Sequence changes at the interface of a nanobody with HPr

The target is the phosphocarrier protein HPr from Borreliaceae: MVKKEATIKAINGLHVRPASTFVKRAKEYISDVSIEADGKSVSGKSLFRLQTLELSVGKKLLVCADGADEERAANELAELIESFKE

The starting binder is a nanobody of 118 residues: QVQLVESGGGLVQAGGSLRLSCAASGSISGFHNMGWYRQAPGKQRDFLAVIDYSGKAQYADSVKGRFTISRDNAKNTAYLQMNSLKVEDTAVYYCAAEPDPDSGDLYWGQGTQVTVSS

Predicted structure:
Amino acid sequence: MVKKEATIKAINGLHVRPASTFVKRAKEYISDVSIEADGKSVSGKSLFRLQTLELSVGKKLLVCADGADEERAANELAELIESFKE
Amino acid sequence: QVQLVESGGGLVQAGGSLRLSCAASGSISGFHNMGWYRQAPGKQRDFLAVIDYSGKAQYADSVKGRFTISRDNAKNTAYLQMNSLKVEDTAVYYCAAEPDPDSGDLYWGQGTQVTVSS
């Protein structure tokens, strides 16, 4: 299992549009993907579950990947989260 | 093919209540997650509530205590009971359904207008 920290840079947080993009990308990896924030852990491949975290700009989270491509998944998905601007 | 059909929107005075329904139909025999979003003009589409197949619900902080989500699995239908409505609750309300945990695919209804007048 690999865990990578990311900070929400999108001014409107991880709202439906960037969250949907994240989920679609996460599905492309073999690894199981989860997001940890505020003492909670949810699947990174479920849009609804991801939305329950209500991640706003400036929030820190962990991208957790466990599987054959775990390091690539965790690194690339953390970078994707930080790439969202709106 | 999946269809989500919302009903129950309309005009209501502040302090009033509305109950929205979302009936899911099509080639999928059930949905793990069903839920509601809303979008006011010029704003992002906001998460409101989700309920899983077991009936466990989670809510956005902005509506907790005023809105209640429920579902009837036999009918593939979700409900949103909205109490103590405020003018700021005015929006188009969208039903959404996720057929499989981790599918990433979310099916959307057409939306139903809720207008809260002062």
């Amino acid at each position: 299992m690999v865990k990578k920290e990311a900070t929400i840079k999108a001014i409107n947080g991880l709202h439906v549009r960037p969250a949907s993009t994240f989920v679609k990308r996460a599905k492309e990896y073999i690894s199981d993907v989860s997001i940890e924030a505020d003492g909670k852990s949810v699947s990174g491949k479920s849009l609804f579950r991801l939305q329950t975290l209500e991640l706003s700009v400036g929030k820190k989270l962990l991208v957790c990947a466990d599987g054959a491509d775990e390091e690539r998944a965790a690194n690339e998905l953390a970078e994707l989260i930080e790439s969202f601007k709106e | 093919q999946v269809q989500l059909v919302e009903s129950g929107g309309g005009l209501v005075q502040a302090g009033g209540s509305l109950r929205l329904s979302c009936a899911a139909s099509g080639s999928i025999s059930g949905f793990h997650n069903m839920g509601w979003y809303r979008q006011a003009p010029g704003k992002q589409r906001d998460f409101l509530a989700v309920i899983d197949y077991s009936g466990k619900a989670q809510y956005a902080d902005s509506v907790k205590g005023r809105f209640t989500i429920s579902r009837d699995n036999a009918k593939n239908t979700a409900y949103l009971q909205m109490n103590s409505l405020k003018v700021e609750d005015t929006a188009v309300y969208y039903c959404a359904a996720e057929p499989d945990p981790d599918s990433g695919d979310l099916y959307w209804g057409q939306g139903t207008q809720v207008t809260v007048s002062s």

The site comprises helical target residues, including V16, S20, V23, K24, L47, F48, Q51 and T52, and neighboring loops. The binder's framework initially covers V16, Q51 and T52, its CDR3 loop runs along S43 to L47, and side chains from the framework and all three CDRs surround F48. Numbering is sequential along each chain and follows no antibody scheme. Nothing here has been assayed; all structures and effects on binding are a model's predictions. Each design is compared with the reference, the best design up to that point.

1. N33E, in CDR1, is predicted to be harmless but no improvement. Glutamate keeps the asparagine's packing against target F48 and adds a salt bridge to R49. However, binder E98 loses contact with target S46, and binder S103 its hydrogen bond to target K27, which may offset the gain. The starting design remains the reference.

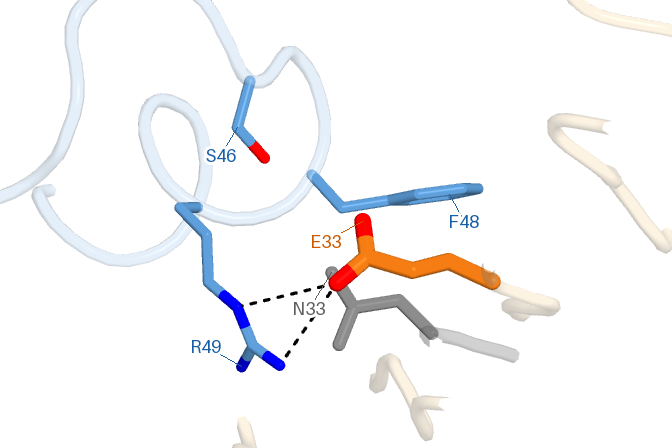
N33E, with the old side chain in gray, the new one in orange, and target S46, F48 and R49 in blue. The close-ups each come from a single predicted structure, whose polar contacts are dashed; only those that persist from model to model count as bonds in the text.

2. D102E, in CDR3, leaves computed binding about level. Aspartate hydrogen-bonds to target S43 and rests against K45, whereas the longer glutamate only grazes these residues and K27. The aspartate's contacts therefore seem to contribute little, and the change is not kept.

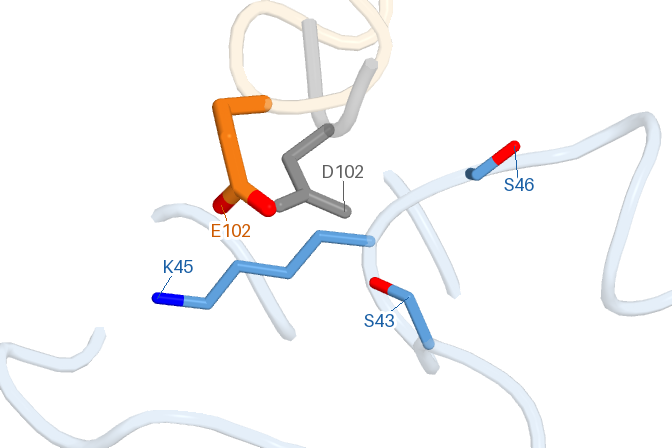
D102E beside target S43, K45 and S46.

3. G35F, in CDR1, ranks far worse. Glycine lies just within reach of target F48, and with phenylalanine there the model cannot place the binder reliably. A bulky ring probably takes up space that F48 needs. G35 stays.

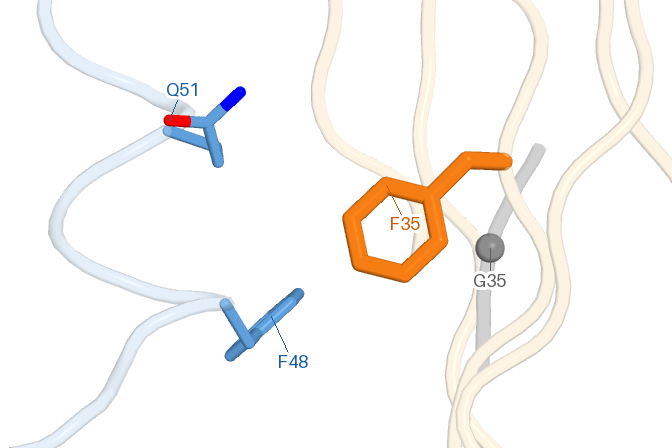
G35F with target F48 and Q51.

4. Q58S, in CDR2, scores about the same as the reference and is not adopted. Glutamine hydrogen-bonds to target R49 and lies against T52, while the shorter serine scarcely reaches either. Neither contact appears essential.

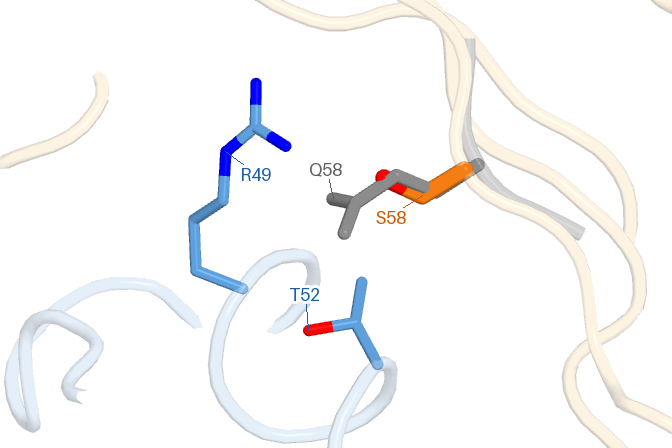
Q58S near target R49 and T52.

5. A96I, at the base of CDR3, is computed to be highly unfavorable. Alanine's methyl group sits against target F48, but the isoleucine design yields no dependable model of the complex. As at position 35, crowding of F48 is a plausible cause, and alanine is retained.

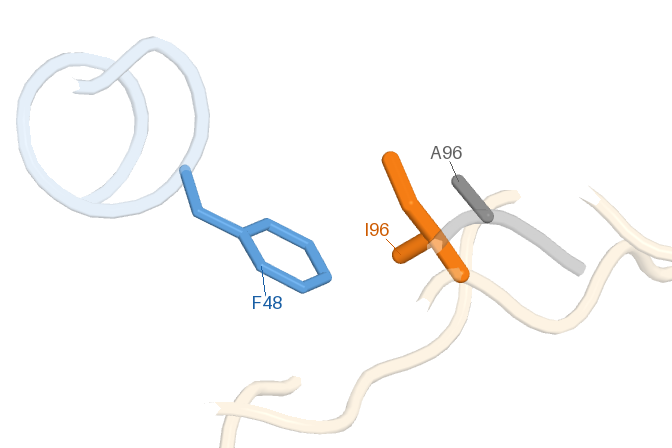
A96I next to target F48.

6. With N33K, computed binding goes down, so asparagine stays. Lysine still touches target F48 and now also meets the like-charged R49. Binder E98 stops packing against target S46, while the backbone of binder D102 gains a hydrogen bond to target K27. Charge alone is a doubtful explanation, since the opposite charge brings no benefit in design 1.

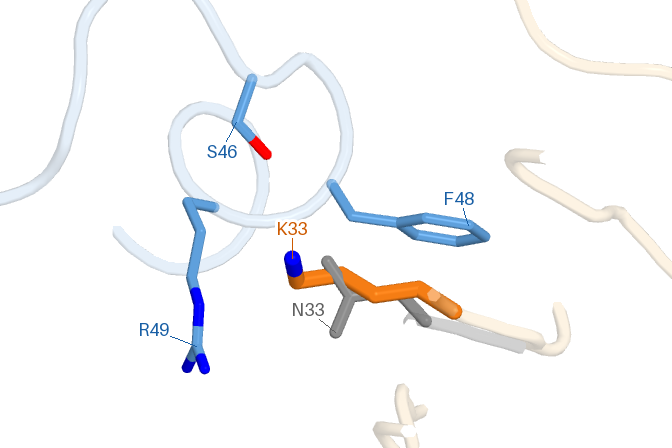
N33K among target S46, F48 and R49.

7. G104A, in CDR3, ranks better and becomes the reference. Glycine's backbone hydrogen bond to target K45 gives way to one with S20, and alanine packs against target V23 and K24. Neighboring contacts also shift: binder D105 forms a salt bridge with target K24, binder S103 bonds to the backbone of target L47, and binder D102 takes over the bond to target K27. The added methyl may help seat the loop against the helix.

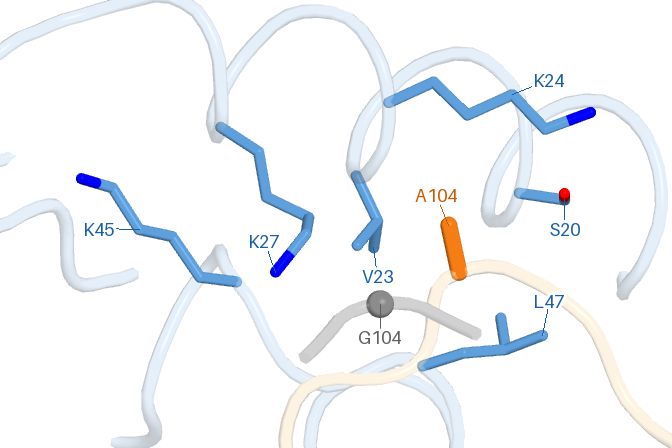
G104A with target S20, V23, K24, K27, K45 and L47.

8. L106I, in CDR3, is predicted to be helpful and is carried forward with A104. Both isomers pack against target L47 and F48, so the difference may lie elsewhere. Binder E98 gains contacts with target S46 and the L47 backbone, and binder R45 with target V16, although the new backbone hydrogen bonds of design 7 disappear. Isoleucine, branched closer to the main chain, perhaps adjusts how the loop sits.

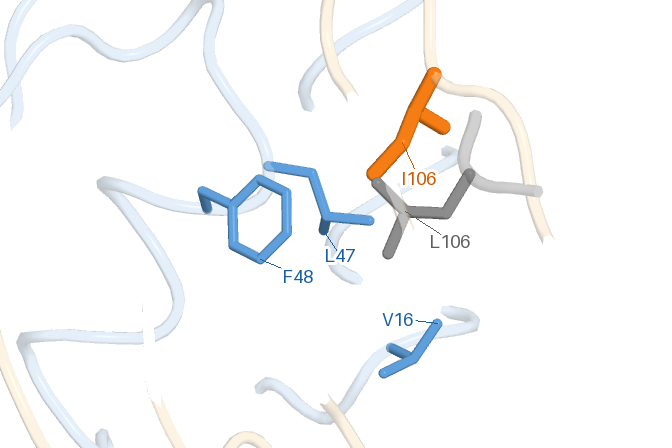
L106I beside target V16, L47 and F48.

9. F31P, in CDR1, scores far below the reference and is dropped. Neither residue contacts the target consistently, yet binder E98 and D102 lose hydrogen bonds to the target's F48 backbone and S43, respectively, and binder A104 parts from target K27. The effect is presumably indirect, through proline's restricted backbone or the loss of the aromatic ring.

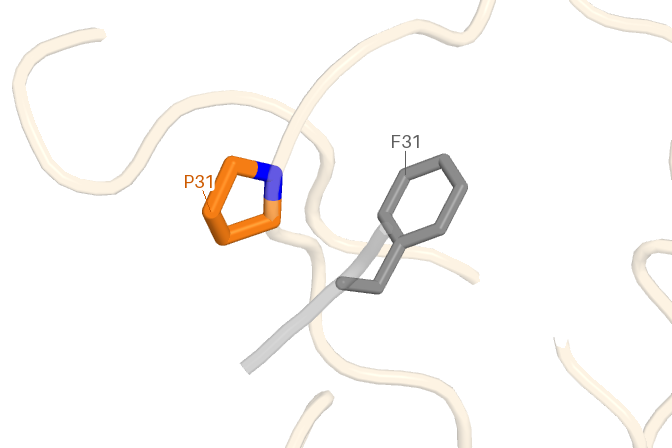
F31P, with no target residue near enough to show.

10. Together, K56S, E98A, D105T and I106L score above the reference and replace it. Position 56, in CDR2, has no lasting target contact before or after. A98 keeps the packing against target F48 but gives up glutamate's hydrogen bonds, T105 loses aspartate's salt bridge to target K27, and the restored L106 still covers target L47 and F48. Among other shifts, hydrogen bonds form from binder Y37 to target Q51 and from the binder's P101 and D102 backbones to target S46 and K27. These may compensate for the losses, but no single change can be credited.

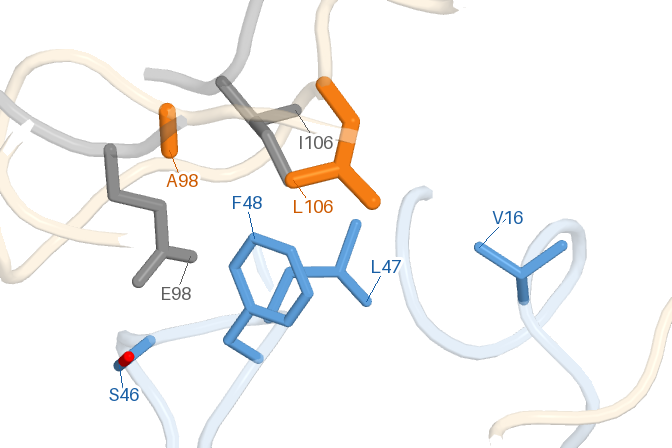
E98A and I106L with target V16, S46, L47 and F48.

11. The combination of G35T, A97S, T105K and L106A is predicted to be very harmful and is discarded. In the reference, G35 and A97 skim target F48, T105 lies near target K24, and L106 packs against target L47 and F48. The new design has no trustworthy placement. Crowding at position 35 would agree with design 3, but the changes cannot be separated.

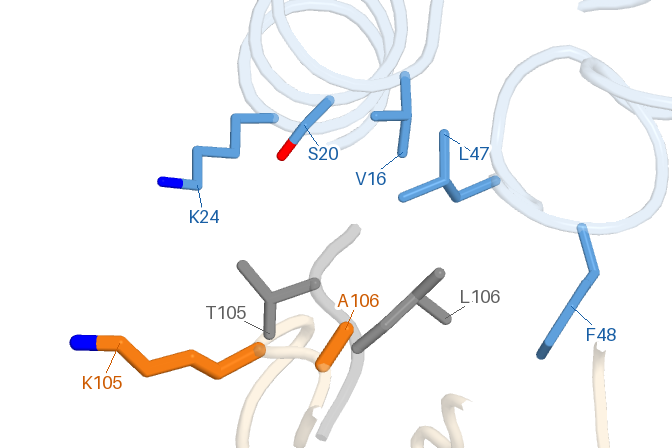
L106A and T105K, overlaid on the earlier design's pose, with target V16, S20, K24, L47 and F48.

12. L106N is computed to be neutral, and leucine stays. Asparagine keeps contact with target F48 but not L47. Binder N33 and S103 gain hydrogen bonds to target R49 and the K45 backbone, while binder Y37 loses its bond to target Q51. A polar residue of similar size thus seems acceptable here.

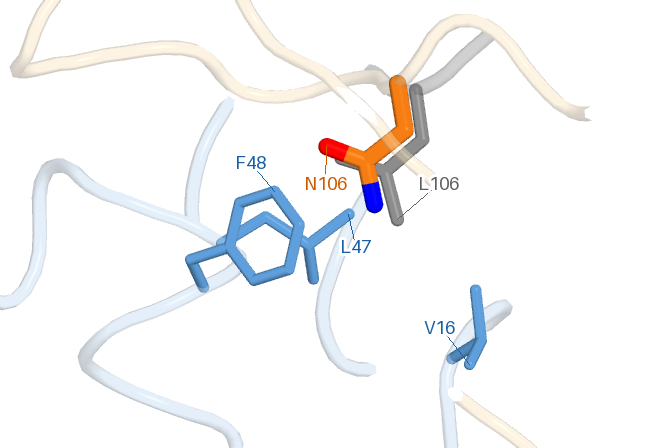
L106N near target V16, L47 and F48.

13. Computed binding goes down sharply with A98K, which is rejected. Alanine rests against target F48, whereas lysine leaves the binder's position uncertain. Because glutamate is accommodated here in earlier designs, lysine's positive charge or extra reach is a likelier cause than a strict need for a small residue.

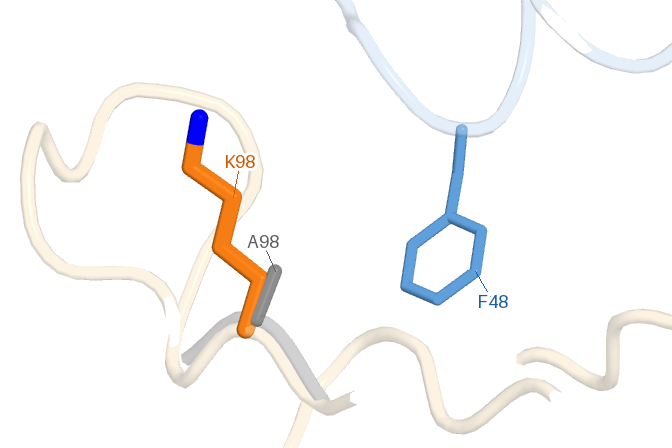
A98K, overlaid on the earlier design's pose, with target F48.

14. N33R ranks level with the reference and is not kept. Arginine preserves the packing against target F48, adds a hydrogen bond to S46, and lies against R49 despite their like charges. Positive charge is therefore tolerable here. The contrast with lysine may reflect the added bond or the altered reference.

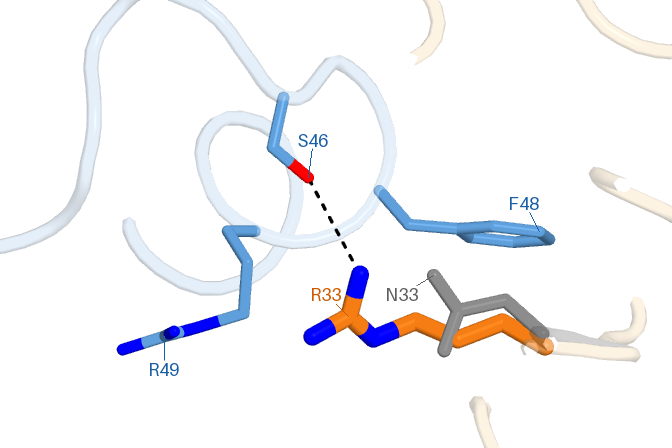
N33R among target S46, F48 and R49.

15. F31P, now made in design 10, ranks worse and is set aside. Position 31 again has no regular target contact, but binder D102 loses its packing against target K45. The penalty is smaller than in design 9, and its recurrence suggests that this position influences loop conformation.

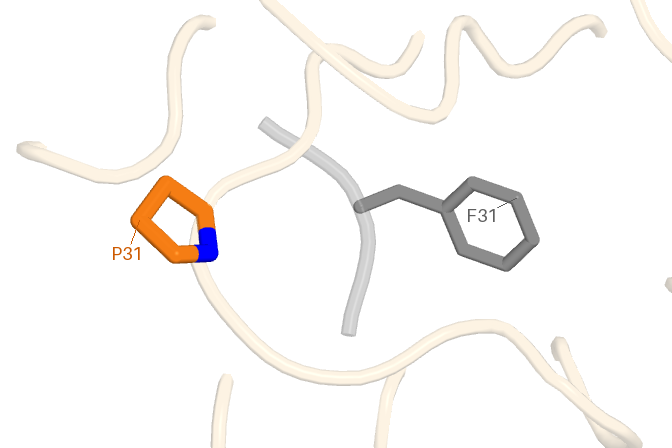
F31P, with the old binder overlaid on the new pose and no target residue near enough to show.

16. N33R, M34I, G35A and L106K are jointly computed to be highly unfavorable and are not adopted. All four original residues touch target F48, M34 and G35 only lightly, and no credible complex emerges once they are replaced. N33R alone is neutral, so suspicion falls on the other changes or on the combination.

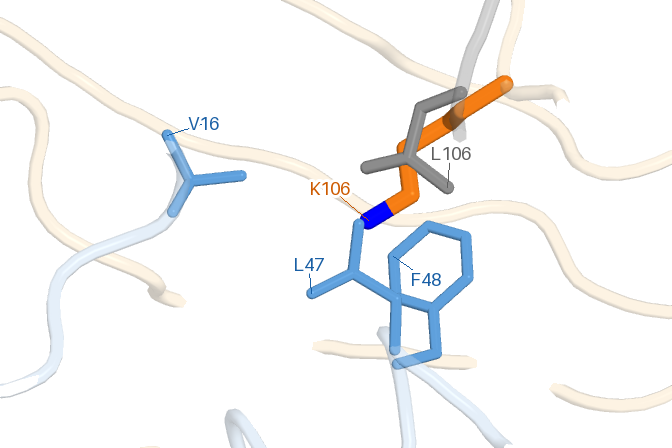
L106K, overlaid on the earlier design's pose, with target V16, L47 and F48.

The best overall is design 10, which differs from the start by K56S, E98A, G104A and D105T. It ranks far better than the starting design, and its interface is predicted with moderate confidence.

Its sequence is: QVQLVESGGGLVQAGGSLRLSCAASGSISGFHNMGWYRQAPGKQRDFLAVIDYSGSAQYADSVKGRFTISRDNAKNTAYLQMNSLKVEDTAVYYCAAAPDPDSATLYWGQGTQVTVSS

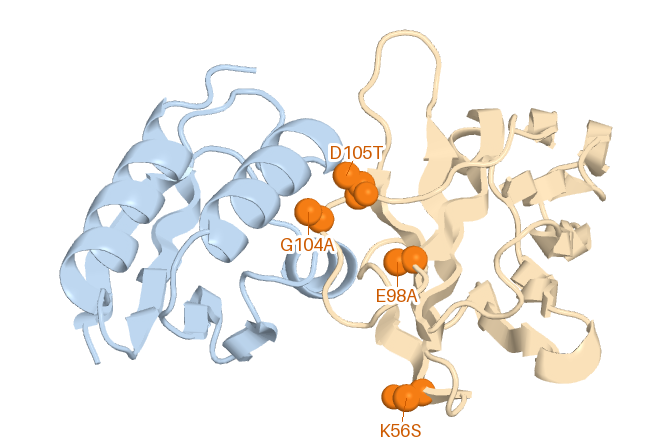
The final complex, with the target in pale blue, the binder in pale orange, and the side chains changed by K56S, E98A, G104A and D105T as orange spheres.

The predictions favor a binder that surrounds target F48 without crowding it, using N33, V50, A96, A98 and L106, with glycine at 35 and alanine at 96 apparently leaving room for the ring. They also favor alanine at 104 against target V23 and K24, in a CDR3 that hydrogen-bonds to the target through its backbone. The binder's framework aromatics Y37, F47 and W108 cover target V16, Q51 and T52, although no design tests them.

Position 106 suits leucine or isoleucine and tolerates asparagine, while the changes tried at 33, 58 and 102 bring no predicted gain. The substitutions to avoid are bulky residues at 35 or 96, lysine at 33 or 98, and proline at 31, even though that position lies outside the interface.